# Nanobody variants against an acyl-CoA thioesterase

The target was an acyl-CoA thioesterase from Alphaproteobacteria: MNAPLISQRPRAGCFSTPIFPAQANHYGTLFAGEALSLMSRAAVLAAAEHAAGDVVMAACSGITFKAPVRVGDVLHLSARVVRSGRASLTVHVEGCAGALGRQETSPVLDGLFQMVAVDADGRPRPISLKGSSHREVA

Starting nanobody, numbered sequentially like the target: QVQLVESGGGLVRTGGSLRLSCAASGSTFRPWGMKWYRQAPGLQREWIATIFSSGSVDYASSVEGRFTGSRENEETVYLYLNNLEPEDTAVYYCEVGFFMSGYDYWGQGTQVTVSS

Predicted structure:
């Protein structure tokens, strides 16, 4: 039995996907709109888990396409809530990519997504953090 | 295996200062931003600061101007608590995520107690 204890919880919005020709232009480079769509999906998943319910995106900022992503690459996206208010969340999304079957990856995407927790009527609601694995479980 | 230790808490009088430390290691993935949050008995967990890989810091409005976060290196961050008030009494946790890891991690926390 090791001391001290460390707690952990799963984080939504972390996934990998190969890049297919349908997502790319004629030069084989991932469309910027498709990249943004994938980042937004990661952001929604992270925010919805954090808020334990529905969220909507209010804005995004600082979206950077650091390098081209090509057909045949695997894109790895990670999203993490980095700021949390009463009903609002900021989600940081980063992406890195590398050739399929290779360990080396390089940064390709970065951005911030402003999310709002909403009720069934689409109105802002307070965020509750209960029910997470926040409690110490060893 | 991830290791994460918060430290630097203690008992301090109103108006006093403390420096909290957080050290995280043991993942094959790089650390990806480190958050400070706190929880007082009977209350919900409160986010207080995020220290980005770049070194920039976002603060909750409740602590802005009084608390300062900084990054020593990829694995270690600090939170300087100044002008402490009794309402700042809580257990302070450091939460780390690792890029491409499916988990966020935090330790047992470090107690800060502010007396009148």
């Amino acid at each position: 039995m090791n001391a001290p204890l460390i707690s952990q919880r799963p984080r939504a919005g972390c996934f990998s996907t190969p890049i297919f020709p349908a997502q790319a232009n004629h030069y084989g480079t991932l469309f910027a709109g498709e990249a943004l769509s994938l980042m937004s999906r990661a952001a929604v998943l992270a925010a919805a888990e954090h808020a334990a319910g529905d969220v909507v995106m209010a804005a995004c900022s600082g979206i950077t396409f650091k390098a081209p992503v090509r057909v045949g690459d695997v894109l790895h996206l990670s999203a993490r809530v980095v700021r949390s208010g009463r009903a609002s969340l900021t989600v940081h999304v980063e992406g890195c990519a590398g050739a399929l079957g290779r360990q080396e990856t390089s940064p390709v995407l970065d951005g911030l997504f402003q999310m709002v927790a909403v009720d069934a009527d689409g109105r802002p609601r307070p965020i509750s953090l209960k029910g997470s694995s926040h409690r110490e479980v060893a | 295996q991830v290791q994460l230790v918060e430290s630097g808490g203690g008992l301090v009088r109103t108006g006093g200062s403390l420096r909290l430390s957080c050290a995280a290691s043991g993942s094959t993935f790089r650390p990806w931003g480190m958050k400070w949050y706190r929880q007082a008995p009977g209350l919900q967990r409160e986010w207080i600061a995020t220290i980005f890989s770049s070194g920039s810091v976002d603060y909750a409005s409740s602590v802005e101007g009084r608390f300062t976060g900084s990054r020593e290196n990829e694995e270690t961050v600090y939170l300087y608590l100044n002008n402490l008030e009794p309402e700042d009494t809580a257990v302070y946790y450091c939460e780390v995520g690792f890029f491409m890891s499916g988990y966020d991690y935090w330790g047992q926390g470090t107690q800060v107690t502010v007396s009148s």

All structures and binding effects described here were computed, and none was measured.

## 1. D58W and Y105F

Swapping D58W and Y105F into the starting nanobody gave a large predicted gain. In CDR2, D58 had only grazed target R83, whereas W58 lay against target V82, R83, T90 and L112. In CDR3, F105 kept the tyrosine's packing on target I6 and Q8. Burying a broad indole ring against these strands plausibly outweighed the loss of binder M100's backbone hydrogen bond to target S78, although neither swap was tested alone. This variant became the baseline.

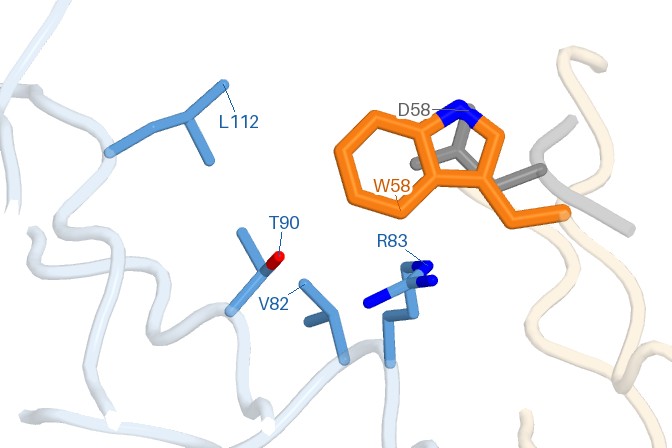
D58W beside target V82, R83, T90 and L112, with the old side chain gray, the new one orange and target residues blue. The close-ups each come from a single predicted structure, whose polar contacts are dashed; the text goes by what most predictions agree on, which may be fewer bonds.

## 2. G97P and G102A

With G97P and G102A, both in CDR3, the variant underperformed badly in silico and had no reliable pose. In the baseline, G97 sat at the edge of target R11, and G102 made a main-chain hydrogen bond with that residue. Proline restricts the backbone and lacks an amide hydrogen, so it may have distorted the loop. Both swaps were discarded.

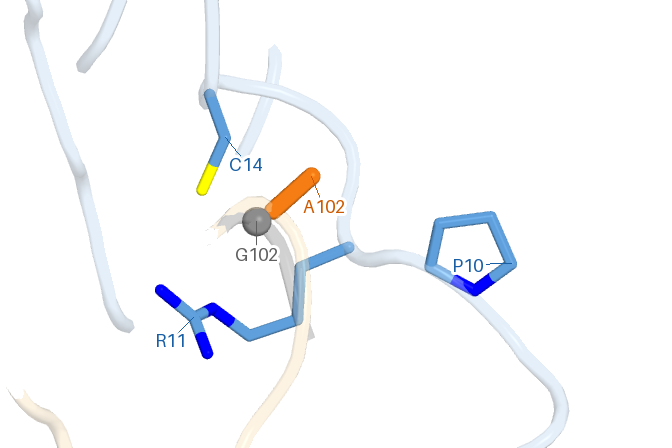
G102A near target P10, R11 and C14.

## 3. G33V and W58D

The modelled interaction became much weaker with G33V and W58D, and the nanobody could not be placed with confidence. Restoring aspartate removed the ring that had covered target V82, R83, T90 and L112. The starting design had docked with D58, however, so a branched valine in CDR1 may also have crowded target R80, which G33 had lightly touched. The baseline stood.

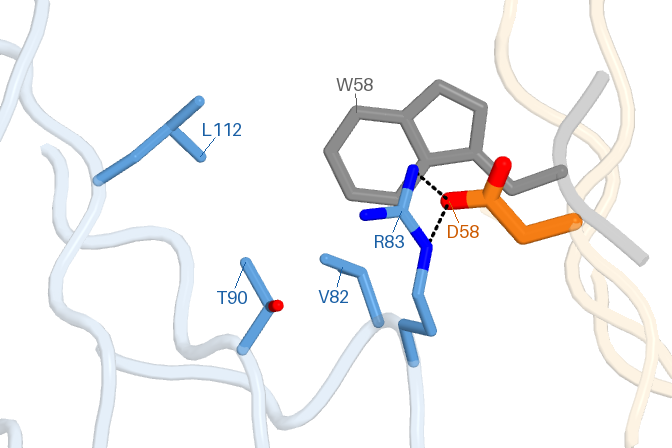
W58D with target V82, R83, T90 and L112.

## 4. W32N and F105S

W32N with F105S was expected to hurt severely, and no dependable complex emerged. W32, in CDR1, had rested on target R80, H92 and E94 and hydrogen-bonded to E94, while F105 had covered target I6 and Q8. Small polar side chains probably could not replace the surface these rings buried. Neither swap was kept.

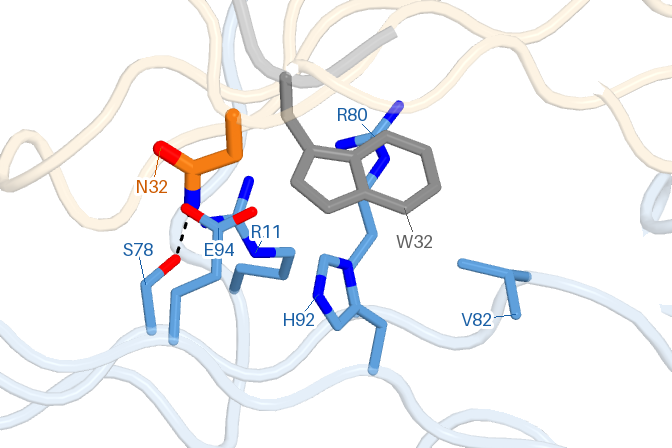
W32N among target R11, S78, R80, V82, H92 and E94.

## 5. K35A and Y103A

Combining K35A and Y103A produced a predicted loss. In CDR1, A35 touched target R80 but lacked the lysine's hydrogen bond to the backbone of target V81. In CDR3, Y103 had packed along target Q8, R9 and P10, with a backbone hydrogen bond to R11, whereas A103 made no lasting contact. The nanobody shifted, and its R30 and W32 lost their polar bonds to target E94. Removing the tyrosine ring may have loosened CDR3, and the baseline was retained.

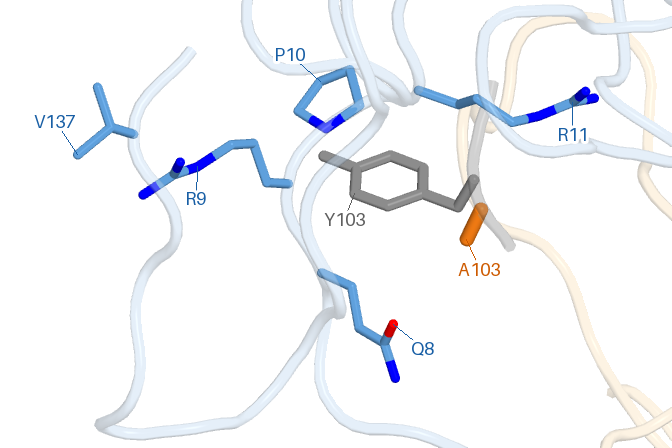
Y103A alongside target Q8, R9, P10 and R11.

## 6. M100L and F105R

The variant carrying M100L and F105R fell far below the baseline in silico, with its position on the target unresolved. In CDR3, M100 had leaned on target H76, and F105 on target I6 and Q8. Leucine is shorter and more branched than methionine, and arginine brought positive charge toward a segment already bearing target R9 and R11. Either could explain the result, and both were dropped.

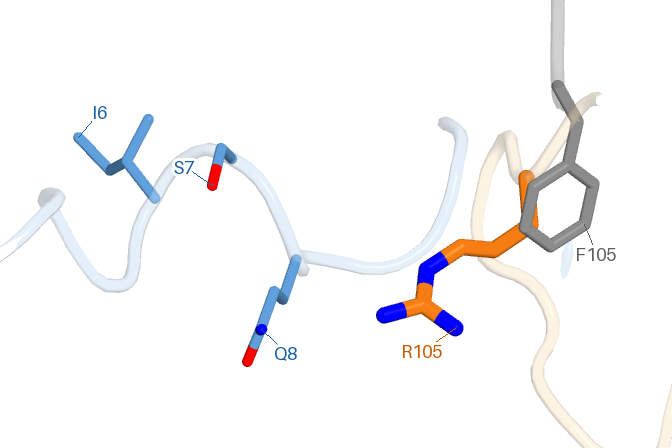
F105R next to target I6, S7 and Q8.

## 7. G33S and G102A

G33S together with G102A strengthened the modelled interaction. Where G33 had merely brushed target R80, S33 hydrogen-bonded to it through both backbone and side chain. A102 preserved the main-chain bond with target R11. Binder E95 gained a backbone bond to target R80, while binder Y103 lost one to target R11.

A small hydroxyl appeared to suit the space beside the arginine, and alanine may have steadied CDR3. Its tolerance here also pointed to proline as the likelier problem in variant 2. Both swaps entered the baseline.

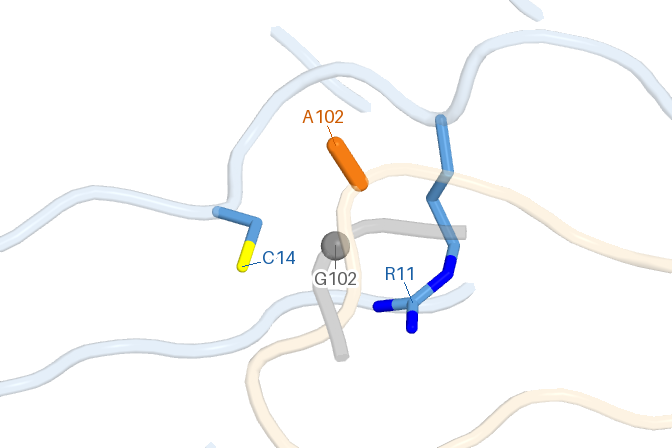
G102A beside target R11 and C14.

## 8. E95H and S101P

A large predicted loss followed the CDR3 swaps E95H and S101P, and the pose became uncertain. E95 had formed salt bridges with target R9 and R80, which a mostly neutral histidine could not reproduce. S101 had made a backbone hydrogen bond to target R11, an arrangement that proline could disrupt. The baseline was unchanged.

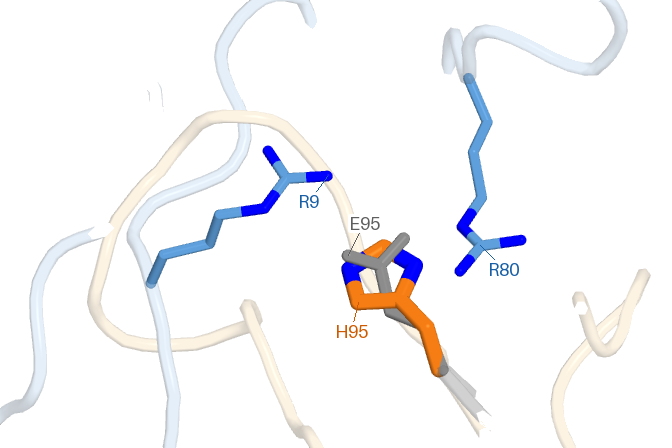
E95H with target R9 and R80, the variant laid onto the earlier design's pose.

## 9. R30S and T50Y

R30S and T50Y left the modelled interaction much weaker. In CDR1, R30 had only skimmed target E94 in this baseline, and S30 found no stable partner. In CDR2, Y50 still packed on target V82 and reached H92 with a hydrogen bond, but lost the threonine's bond to the V82 backbone. The pose moved, and binder W32 came away from target R11 and H92. The bulkier tyrosine may have displaced the nanobody, and the pair was rejected.

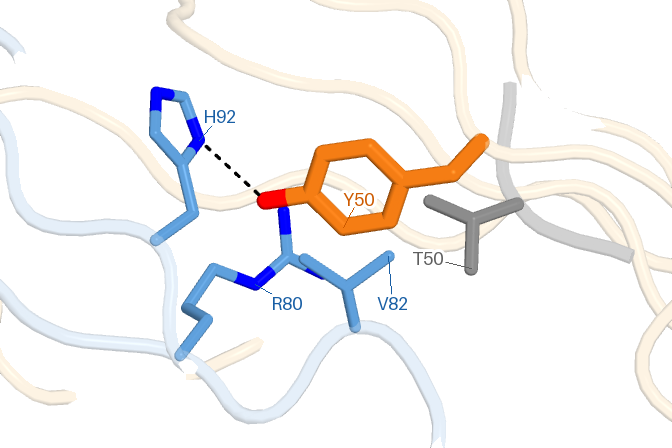
T50Y near target R80, V82 and H92.

## 10. F99I and A102G

Introducing F99I and A102G was expected to hurt considerably. F99, in CDR3, had spread across target S78, E94 and C96, whereas I99 scarcely reached E94. G102 retained the main-chain bond with target R11, but binder E95 lost its salt bridge to target R9. Since an earlier baseline had accommodated G102, losing the flat phenyl ring seemed the likelier cause. Neither swap was carried forward.

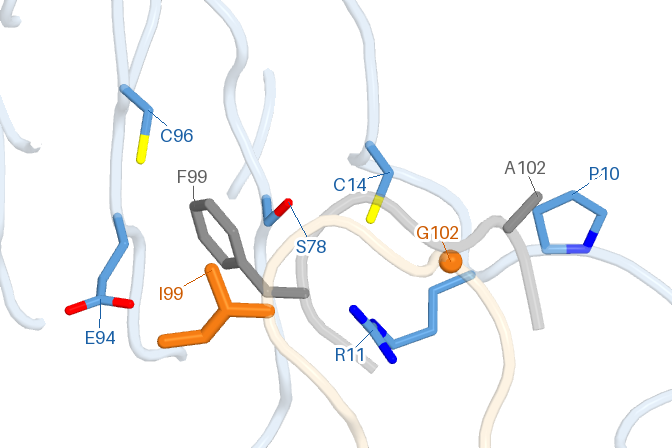
A102G and F99I with target P10, R11, C14, S78, E94 and C96.

## 11. A102G and Y103D

Paired with Y103D, A102G underperformed by a wide margin in silico, yielding no trustworthy pose. A102 had bonded to the backbone of target R11, and Y103 had lain along target Q8, R9 and P10. Despite the nearby arginines, aspartate apparently could not stand in for the ring, consistent with the alanine result in variant 5. The baseline remained in place.

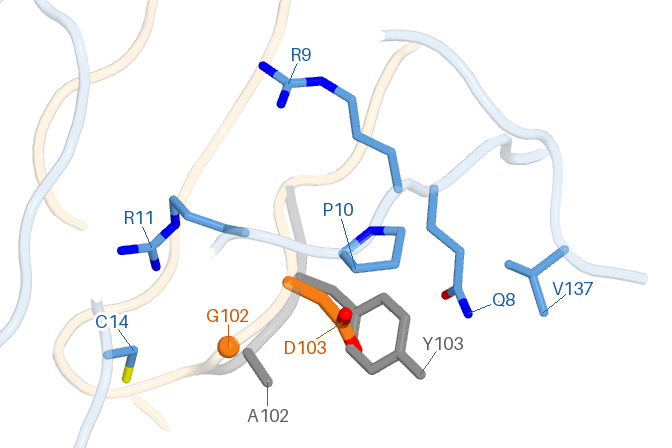
Y103D and A102G near target Q8, R9, P10 and R11, the variant laid onto the earlier design's pose.

## 12. F99W and S101R

F99W with S101R brought a steep predicted loss. W99 kept target E94 and C96 and reached G95 and P107, but left S78. R101 retained the backbone bond to target R11. Elsewhere, binder W32 lost its packing on target R11, and binder E95 its salt bridge to target R9. A larger ring or an extra positive charge may have unsettled CDR3, though the contacts did not distinguish these possibilities. Both swaps were set aside.

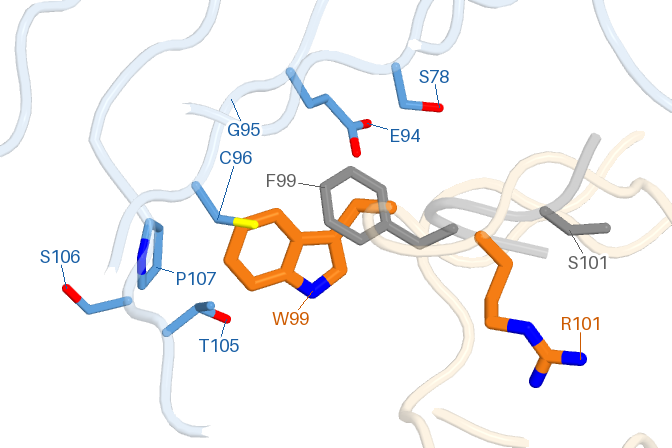
F99W and S101R, shown with target S78, E94, G95, C96 and P107.

## 13. W58E and G97D

The modelled interaction weakened sharply with W58E and G97D, and no convincing placement was found. As in variant 3, an acid replaced the tryptophan covering target V82, R83, T90 and L112. G97 had been just within reach of target R11 and R80, and there may have been too little room for aspartate despite its complementary charge. The baseline was kept.

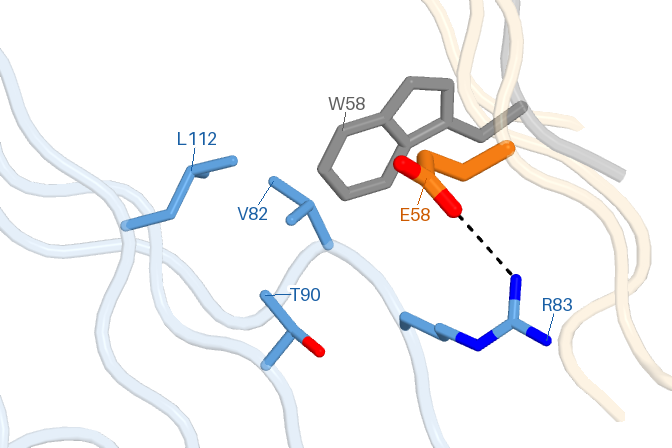
W58E against target V82, R83, T90 and L112.

## 14. S33D and F105H

The S33D and F105H variant underperformed the baseline in silico. D33 kept the backbone bond to target R80, packed on V82 and hydrogen-bonded to H92, but lost the serine's side-chain bond to R80. H105 gave up target I6 and Q8 for a glancing contact with L5. Together with the serine and arginine results, this suggested that position 105 preferred a more hydrophobic ring. Neither swap was adopted.

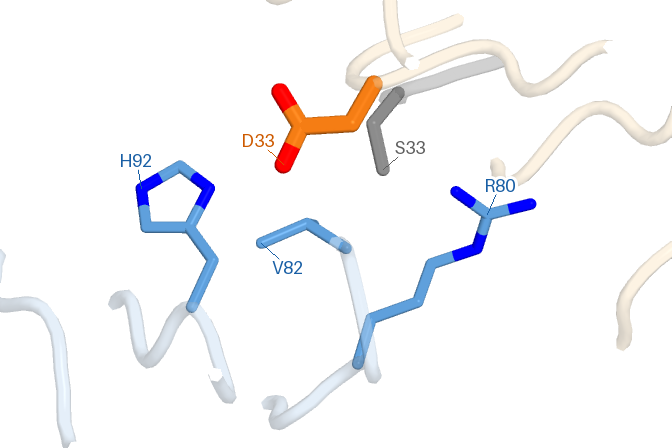
S33D beside target R80, V82 and H92.

## 15. W32F and F98M

Making the swaps W32F and F98M led to a large predicted loss. F32 still packed on target S78, R80 and E94, but no longer reached R11, A79 or H92. Lacking the indole nitrogen, it also lost the hydrogen bond to target E94. In CDR3, M98 made only faint contact with target R11, to which the F98 backbone had bonded. Aromatic character alone seemed insufficient at position 32, although F98M may have shared the blame. The baseline held.

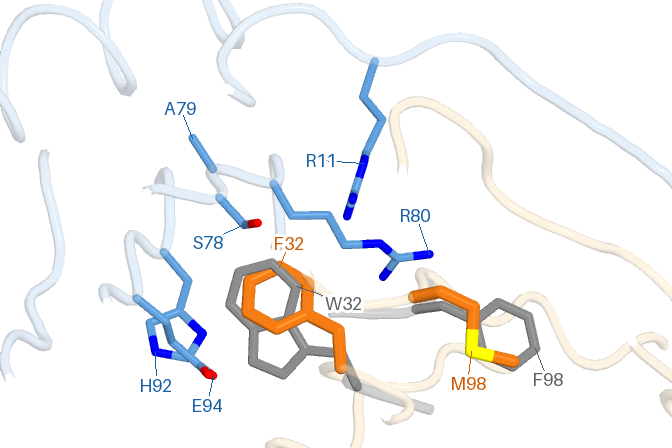
W32F and F98M with target R11, S78, A79, R80, H92 and E94.

## 16. K35A and E95D

With K35A and E95D, the variant outperformed the baseline in silico. K35 had packed on target R80 and bonded to the V81 backbone, but it also held a positive charge close to target R9 and R80. A35 removed that charge and hardly touched R80. The shorter D95 preserved both salt bridges and the backbone bond to target R80. In the framework, Y37 and R45 newly engaged target L129, while W106 left target H134.

Relief of repulsion was a plausible explanation, and would suggest that Y103A drove the loss in variant 5. Both swaps joined the baseline.

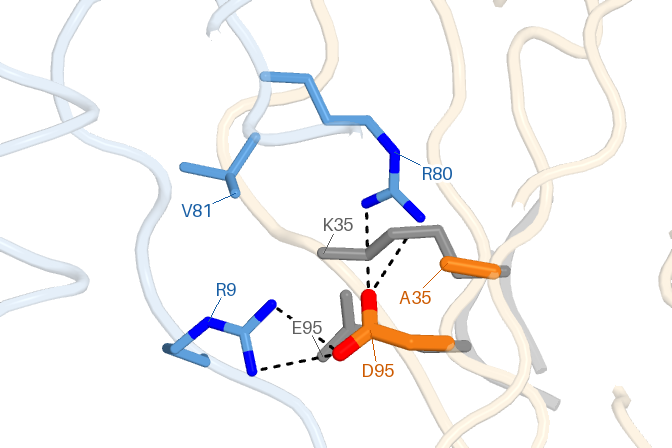
E95D and K35A near target R9, R80 and V81.

## 17. V96A and G97S

V96A and G97S, at the base of CDR3, were expected to hurt substantially. Like the valine, A96 only brushed target R80, while S97 gained a hydrogen bond to it. However, the nanobody shifted: its W32 left target R11 and picked up H76, L77 and C96, and its R30 lost a salt bridge to target E94. Every replacement of G97 had accompanied a large predicted loss, suggesting a need for glycine's size or flexibility, though none was tested alone. The swaps were not retained.

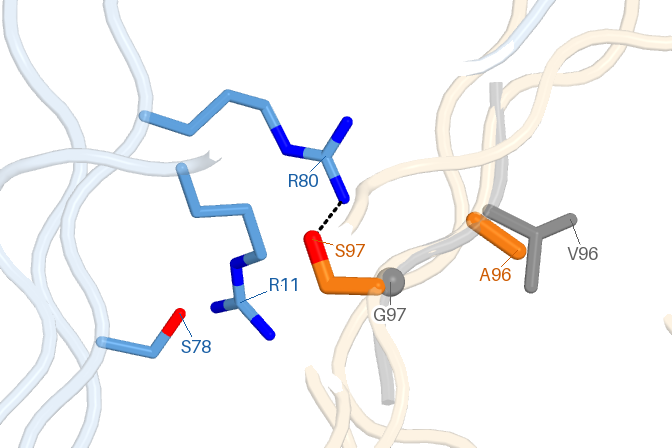
G97S and V96A with target R11, S78 and R80, the old binder laid onto the new pose.

## Resulting design and target preferences

Variant 16 was the best overall. It carried G33S, K35A, D58W, E95D, G102A and Y105F, had a confidently modelled interface and far outperformed the starting nanobody in silico.

Its sequence was: QVQLVESGGGLVRTGGSLRLSCAASGSTFRPWSMAWYRQAPGLQREWIATIFSSGSVWYASSVEGRFTGSRENEETVYLYLNNLEPEDTAVYYCDVGFFMSAYDFWGQGTQVTVSS

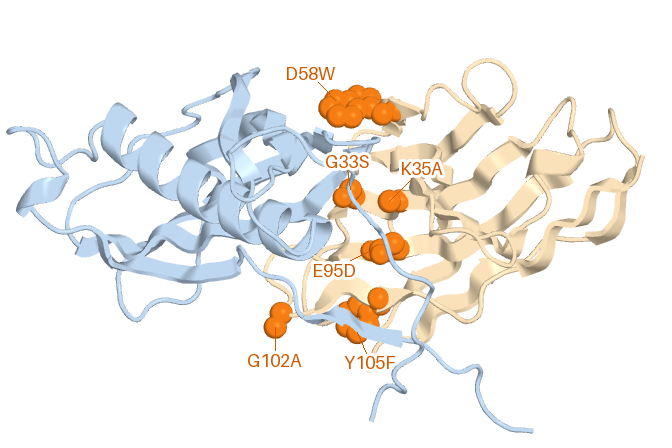
The whole final complex, with the target pale blue, the binder pale orange and side chains differing from the start as orange spheres.

Because all swaps came in pairs, preferences at single positions remained inferences. The predictions favored large aromatic side chains on the target's strands: binder W32 across target R80, H92 and E94, W58 over target V82, R83, T90 and L112, and F99 on target S78, E94 and C96. Binder Y103 and F105 supplied rings along the target's N-terminal segment, where the backbones of A102, D104 and W106 paired with target R11, R9 and S7.

Around target R9, R11 and R80, the predictions favored acids at binder positions 95 and 104, a small hydrogen-bonding serine at 33 and alanine in place of lysine at 35. They also favored retaining the compact binder residues T50 and G97. They weighed against replacing the interface rings with small or charged side chains, introducing proline at 97 or 101, and adding bulk or positive charge beside the target's arginines.